# Fitting a minibinder to the helices of a YlbF family regulator

The surface covered by the binder was a mostly helical stretch of a YlbF family regulator from a Verrucomicrobiota bacterium, with nonpolar side chains scattered among polar and charged ones.

Target sequence: MQSSIEESAIQKKTLELCESIVSHPDFQKLRGHVESFLQNSEARDQYNALVEQSQMLEHRQQTGGIITQEEVKSFEAQRESVLKDPAVSSFLTAQQEIQTIQQFIGSYVTKTFELGRTPSEDDFSGGSCGSGCGCH

Starting minibinder, 78 residues: NIIAFFLIIDNIYQLIRFYRRLRRRRRRNGGPRGLLRRLGQEIIRLFRRAYRALDELDPEDREIGQRYFDEAEDFFFQ

Structure prediction before any mutation:
């Protein structure tokens, strides 16, 4: 009985937060950049190829293989070319902005449980380790 | 390794672009200082991580990485 009433209030406020996120003009613009990138096969293929190459090179290095100077320079050139593509750049920026907003919201929730009270901005001016990361 | 360094640098550039857009919007219309402050702190944290990765590179890779690190730093602090 008690948890049902409290869960309803928390659920309602959570949905109100979600509605605020969706209705914010910046969020719709960011979603538009993501959707445009997903429909752009040339940009998608270029970015996916870069990601696949980086994963292959990292794996080779982690398993004791050698990455030649020529391979480093080739990766560097490919990276610069792909990241200059406006569709790729807009997508990566939008993806990062969305993630940062999610982390911002989540940090308030996490801090609430840690403190047992509503946080203020001053509660977030800590050092390199926040109370949620496990560093002490 | 130089590949990991490039991934960190790319992340820094993406966050700097976001930070600059928020800063411009805040100057025009006002806006939440909390998000801008935390984004700046995250960028600085990533610069520290990139510096550590750079310091661990072989000399020839470090020369390449140092150029990109300095460029990103100049971009952020302008």
């Amino acid at each position: 009985m008690q948890s049902s009433i409290e869960e309803s209030a928390i659920q309602k406020k959570t949905l109100e937060l979600c509605e605020s996120i969706v209705s914010h003009p910046d969020f719709q613009k960011l979603r538009g950049h993501v959707e445009s990138f997903l429909q752009n096969s040339e940009a998608r293929d270029q970015y996916n190829a870069l990601v696949e190459q980086s994963q292959m090179l990292e794996h080779r290095q982690q398993t004791g293989g050698i990455i030649t100077q020529e391979e480093v320079k080739s990766f560097e050139a490919q990276r610069e070319s792909v990241l200059k593509d406006p569709a790729v750049s807009s997508f990566l920026t939008a993806q990062q902005e969305i993630q940062t907003i999610q982390q911002f919201i989540g940090s308030y929730v996490t801090k609430t449980f840690e403190l047992g009270r509503t946080p203020s901005e001053d509660d977030f001016s800590g050092g390199s380790c926040g109370s949620g990361c496990g560093c002490h | 390794n130089i590949i990991a360094f490039f991934l960190i640098i790319d992340n820094i550039y993406q966050l700097i672009r976001f930070y600059r857009r928020l800063r411009r919007r805040r100057r025009r219309n006002g806006g939440p200082r909390g998000l801008l402050r935390r984004l700046g702190q995250e960028i600085i944290r990533l610069f520290r991580r990139a510096y550590r990765a750079l310091d661990e590179l072989d000399p020839e890779d470090r020369e390449i990485g140092q150029r990109y690190f300095d460029e990103a730093e100049d971009f952020f602090f302008q």

All structures and outcomes here were computed, with binding judged from predicted interfaces and never measured. At each step, a script mutated the template, meaning the best binder so far, and only a predicted improvement was carried forward.

## The first helix and the ends of the site

Step 1 combined D10->G and R21->K in binder helix 1. The starting design had no reliable placement on the target, so neither residue had assignable partners. The pair was predicted to impair binding and was discarded. The variant also lacked a reliable placement, leaving no contacts to explain the result.

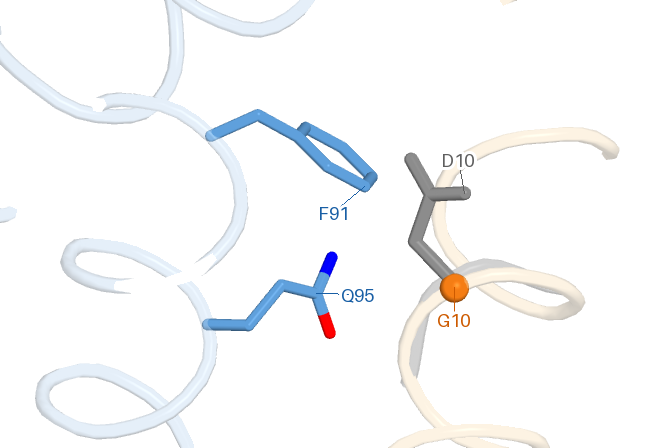
D10->G near target F91 and Q95, with the old binder laid onto the new pose, the old side chain gray, the new residue orange and target residues blue. These views use one predicted model apiece and draw its polar contacts as dashes; the text follows the consensus of the predictions, so the two can differ.

Step 2 made Q41->R in helix 2 and D61->N in helix 3, again at positions without known partners. These mutations were expected to help, and the variant became the template. Binder R41 grazed target E121, F124 and S125, while N61 hydrogen-bonded to target Q69. A more positive binder may have suited this acidic target, although neither mutation was tested alone.

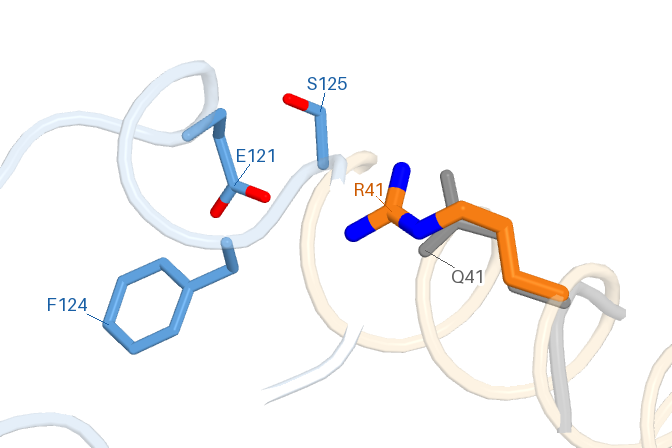
Q41->R beside target E121, F124 and S125.

Step 3 paired L7->V with D10->G. Binder L7 had brushed target E58, and D10 had rested against target R79 and L83, forming a salt bridge with the arginine. Binding was predicted to be severely impaired, and the variant could not be placed reliably. Glycine cannot form that bridge, and both new residues favor helices less than those they replaced, so either mutation could have contributed.

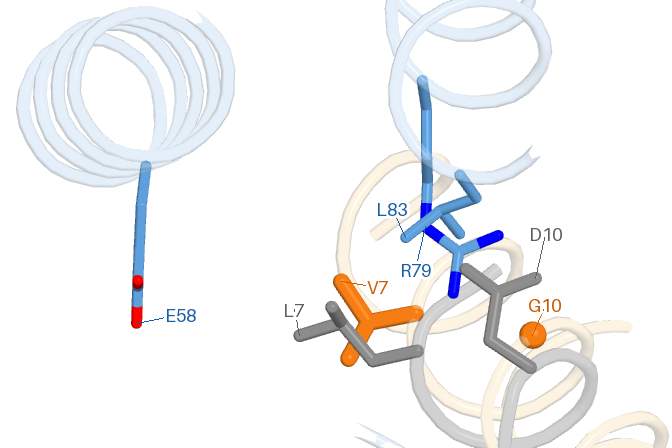
D10->G and L7->V with target E58, R79 and L83.

Step 4 introduced R37->F in helix 2, where the arginine had made marginal contact with target E121. The change was expected to hurt greatly. No dependable pose remained, suggesting that a positive charge near that glutamate mattered more than the light contact implied.

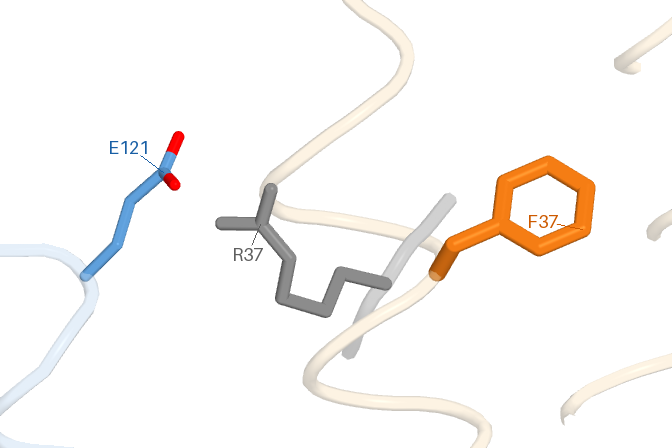
R37->F next to target E121.

## Contacts along the target helices

In step 5, F18->W enlarged a helix 1 side chain that had lain against target E97, T100 and I101. It was predicted to impair binding sharply. The binder lost its defined position, perhaps because the larger ring did not fit where phenylalanine had.

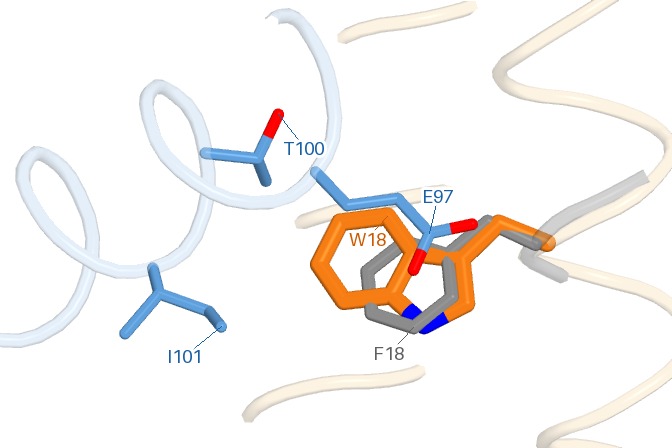
F18->W against target E97, T100 and I101.

Step 6 joined I3->N to N61->M. Binder I3 had nestled against target S54, L57 and F75, and N61 had hydrogen-bonded to target Q69. Together they were expected to hurt badly, and no convincing pose emerged. One mutation put a polar group on a largely nonpolar patch and the other removed a hydrogen-bonding amide, so both were plausible causes.

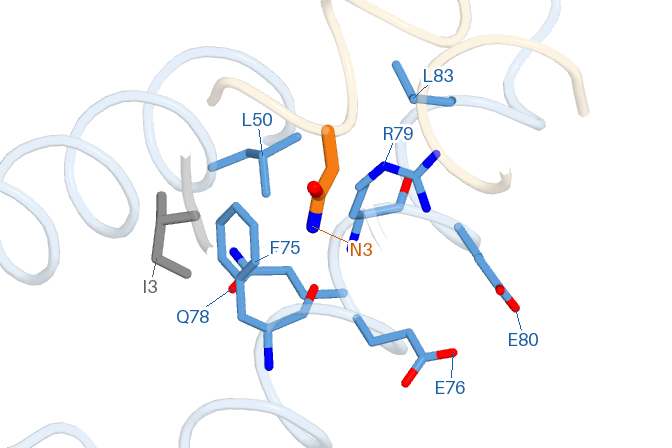
I3->N, with the variant laid onto the earlier pose, among target residues including L50, F75 and R79.

Step 7 tested F18->K with G34->R. Binder F18 had covered target E97, T100 and I101, while G34 had just reached target F104 and E121. The pair was predicted to impair binding greatly, leaving the placement uncertain. Lysine may have replaced the ring's packing poorly, or arginine may have crowded a space suited to glycine.

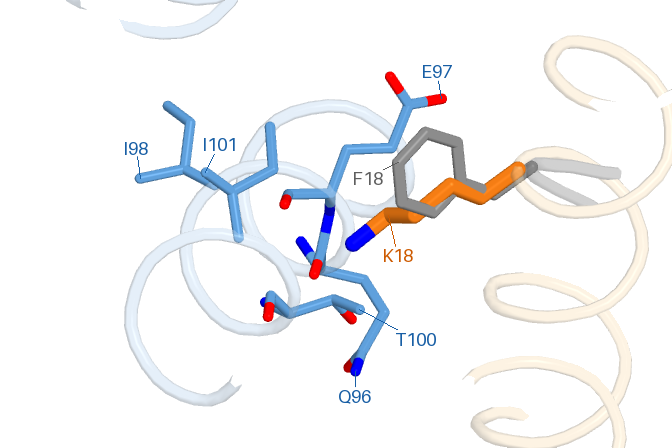
F18->K, with the variant laid onto the earlier pose, near target residues including E97, T100 and I101.

Step 8 made R38->F in helix 2. The arginine had leaned on target F104 and F124 and hydrogen-bonded to target S107. This mutation was predicted to improve binding and entered the template. Binder F38 settled against target T100, Q103 and F104, and R41 now packed against target F124. A nonpolar ring beside the target's F104 apparently outweighed the lost hydrogen bond.

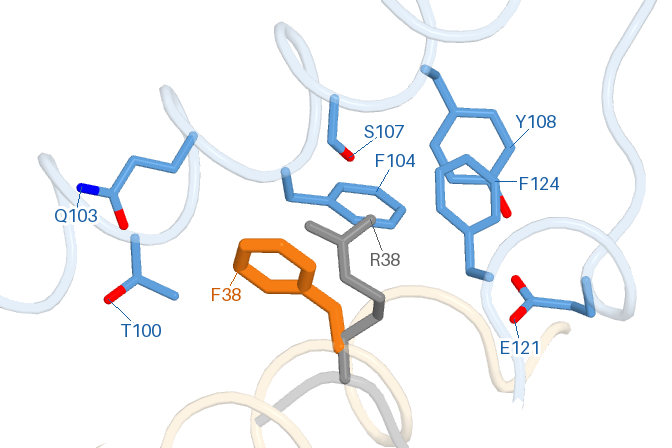
R38->F among target residues including T100, Q103, F104, S107 and F124.

Step 9 combined I2->S and I64->V. Binder I2 had sat against target V72, whereas I64 had only skimmed target Q69 and E76. The combination was expected to hurt severely, and the complex was no longer well defined. Losing nonpolar contact with the valine was a plausible cause, though the effect of shortening residue 64 could not be separated.

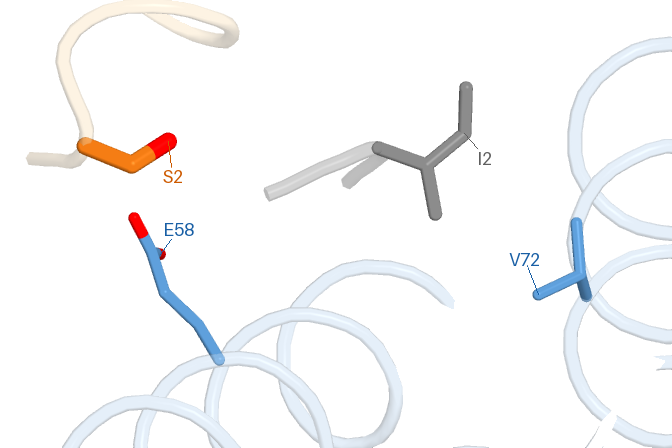
I2->S, with the variant laid onto the earlier pose, near target E58 and V72.

## The middle of the interface

Step 10 changed N11->K in helix 1, where asparagine had scarcely reached target Q96. Lysine was expected to help and was kept. It lay against that glutamine, probably because its longer chain spanned the gap.

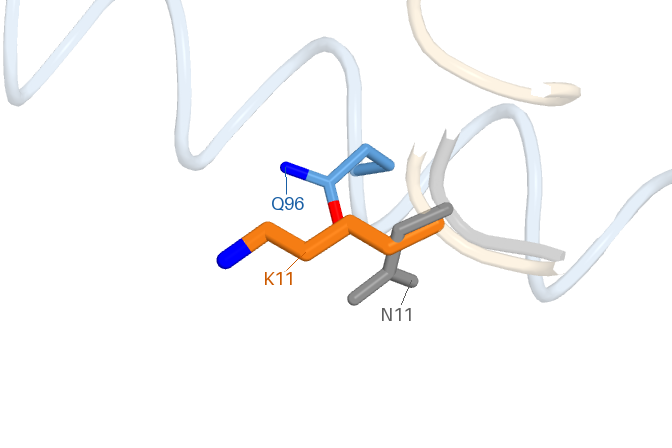
N11->K beside target Q96.

In step 11, F6->D replaced a ring that had rested on target F75, E76 and R79. It was predicted to impair binding. The aspartate packed against target R79 and formed a salt bridge with it, but sat near the like charge of target E76, which lost its hydrogen bond to binder Y68. The new bridge seemingly could not repay the repulsion and lost packing.

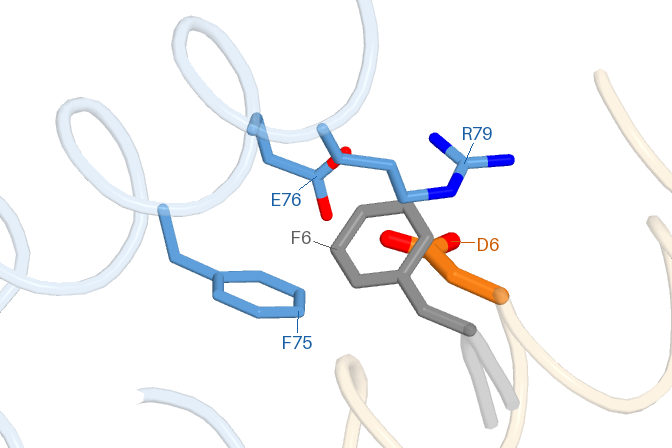
F6->D with target F75, E76 and R79.

Step 12 made I9->L at a position in glancing contact with target R79. The swap was expected to hurt. Leucine found no lasting partner, and binder Y68 lost its hydrogen bond to target E80. The altered branching may have shifted the binder's helices, but the contacts did not establish this.

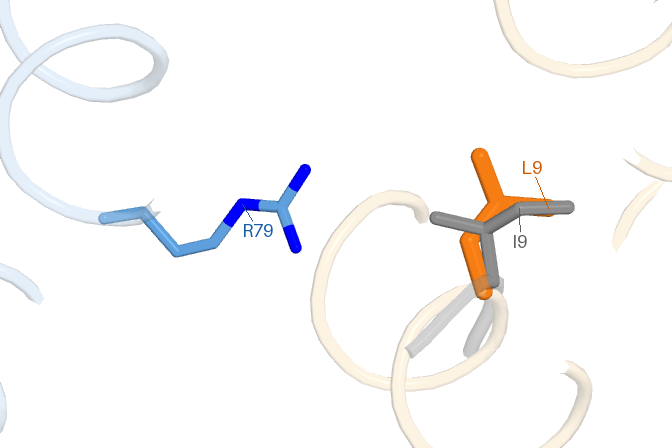
I9->L near target R79.

## The rim

Step 13 applied R41->A, removing a side chain that had lain against target F124. Predicted binding was essentially unchanged, so the template kept arginine. Alanine made no persistent contact, suggesting that this packing was dispensable in this template.

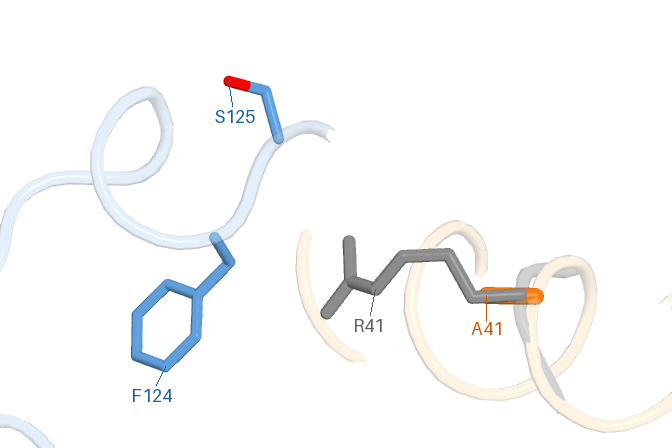
R41->A beside target F124 and S125.

Step 14 made F77->T near the end of helix 3, where phenylalanine had no regular target partner. It was expected to make little difference and was not adopted. Threonine had no partner either, consistent with a position outside the interface.

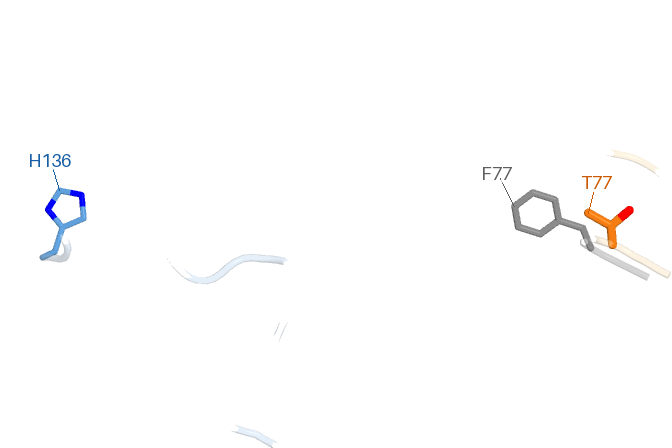
F77->T with target H136.

Step 15 combined L15->F and E60->W, whose original side chains had met target Q96 and Q69, respectively. The pair was predicted to impair binding. Both contacts survived, binder W60 also reached target V72 and K73, and binder N1 gained a hydrogen bond to target Q61. These added contacts did not explain the decline.

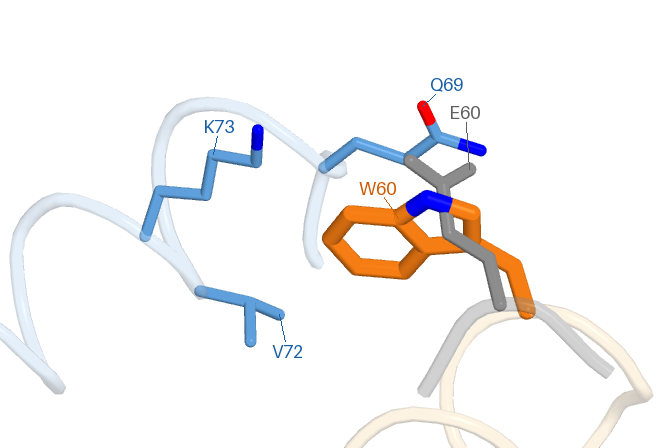
E60->W against target Q69, V72 and K73.

## The second helix and the start of the first

Step 16 paired L35->I with F38->V. Both original residues had pressed on target F104, and F38 also on target T100 and Q103. The mutations were expected to hurt greatly. Binder I35 retained its contact, but V38 only brushed target Q103, F104 and S107. Valine was probably too short to replace the ring, although I35 may have contributed.

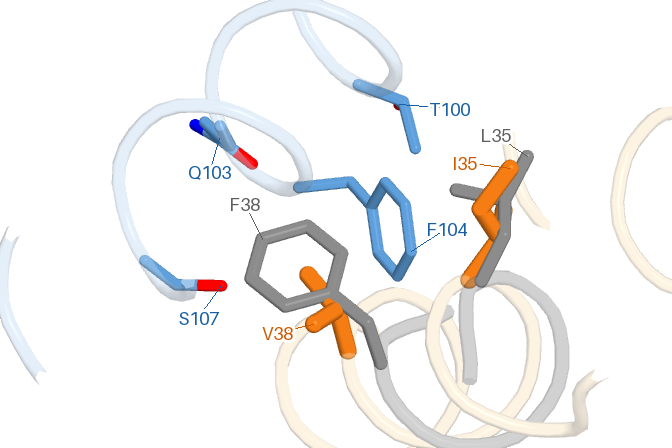
F38->V and L35->I with target T100, Q103, F104 and S107.

Step 17 introduced L7->K and E42->K. Binder L7 had lightly touched target E58, and E42 had lacked a stable partner. The pair was predicted to improve binding and joined the template. K7 formed a salt bridge with target E58, while K42 hydrogen-bonded to target T100 and Q103. Both lysines appeared to put underused positions to work, though their separate contributions were unknown.

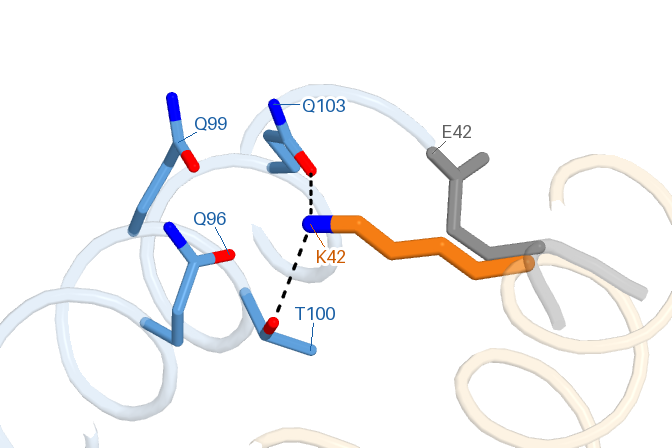
E42->K near target Q96, Q99, T100 and Q103.

Step 18 made I2->V and F38->E. Binder I2 had contacted target V72, and F38 had covered target T100, Q103 and F104. This combination was expected to hurt. V2 still met target V72, but E38 packed only against target F104. A carboxylate probably suited that patch less than a ring did, though the smaller residue at position 2 could also have mattered.

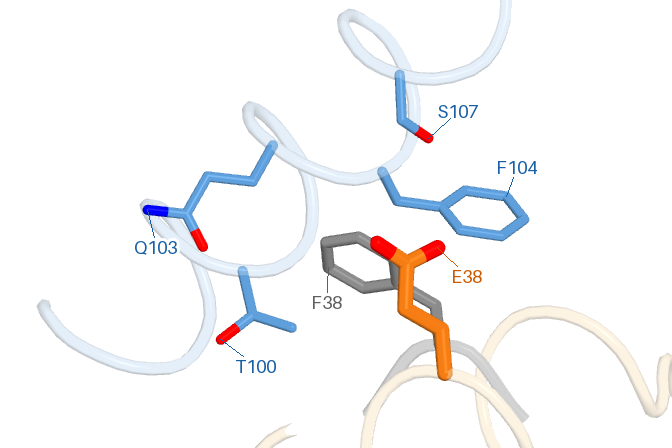
F38->E with target T100, Q103, F104 and S107.

## The whole interface

The best design came from step 17 and carried L7->K, N11->K, R38->F, Q41->R, E42->K and D61->N. It had a confidently modelled interface and was predicted to bind far better than the start.

Final sequence: NIIAFFKIIDKIYQLIRFYRRLRRRRRRNGGPRGLLRFLGRKIIRLFRRAYRALDELDPENREIGQRYFDEAEDFFFQ

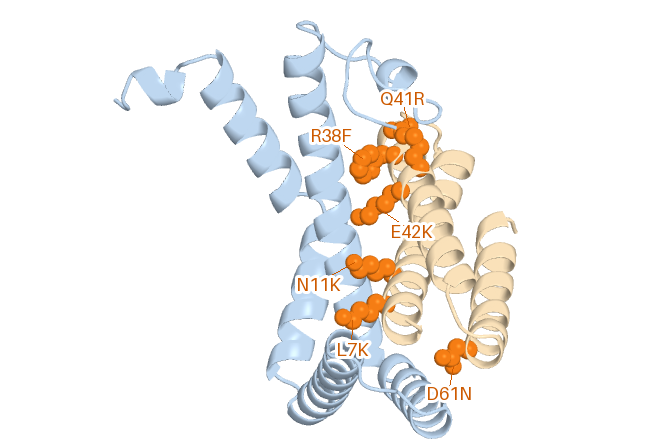
The final complex, with the target pale blue, the binder pale orange and side chains that differ from the start as orange spheres.

The predictions favored nonpolar binder side chains spread along the site: I2 on target V72, I3 and F6 around target F75, F18 against target T100 and I101, and L35 and F38 on target F104. Single mutations supported phenylalanine at positions 6, 18 and 38, while the other positions were changed only in pairs.

Around these, the predictions favored complementary charges and polar groups. Binder K7, D10 and R37 paired with target E58, R79 and E121, respectively, and the long K11 reached target Q96. Hydrogen bonds linked binder K42 to target T100 and Q103, N61 to target Q69, and Y68 to target E76 and E80. Binder positions 41 and 77 tolerated smaller residues.

The predictions argued against aspartate at binder position 6, leucine at 9, tryptophan at 18 and phenylalanine at 37. Less directly, they also disfavored polar residues at 2 and 3, glycine at 10, and small or acidic replacements for the ring at 38.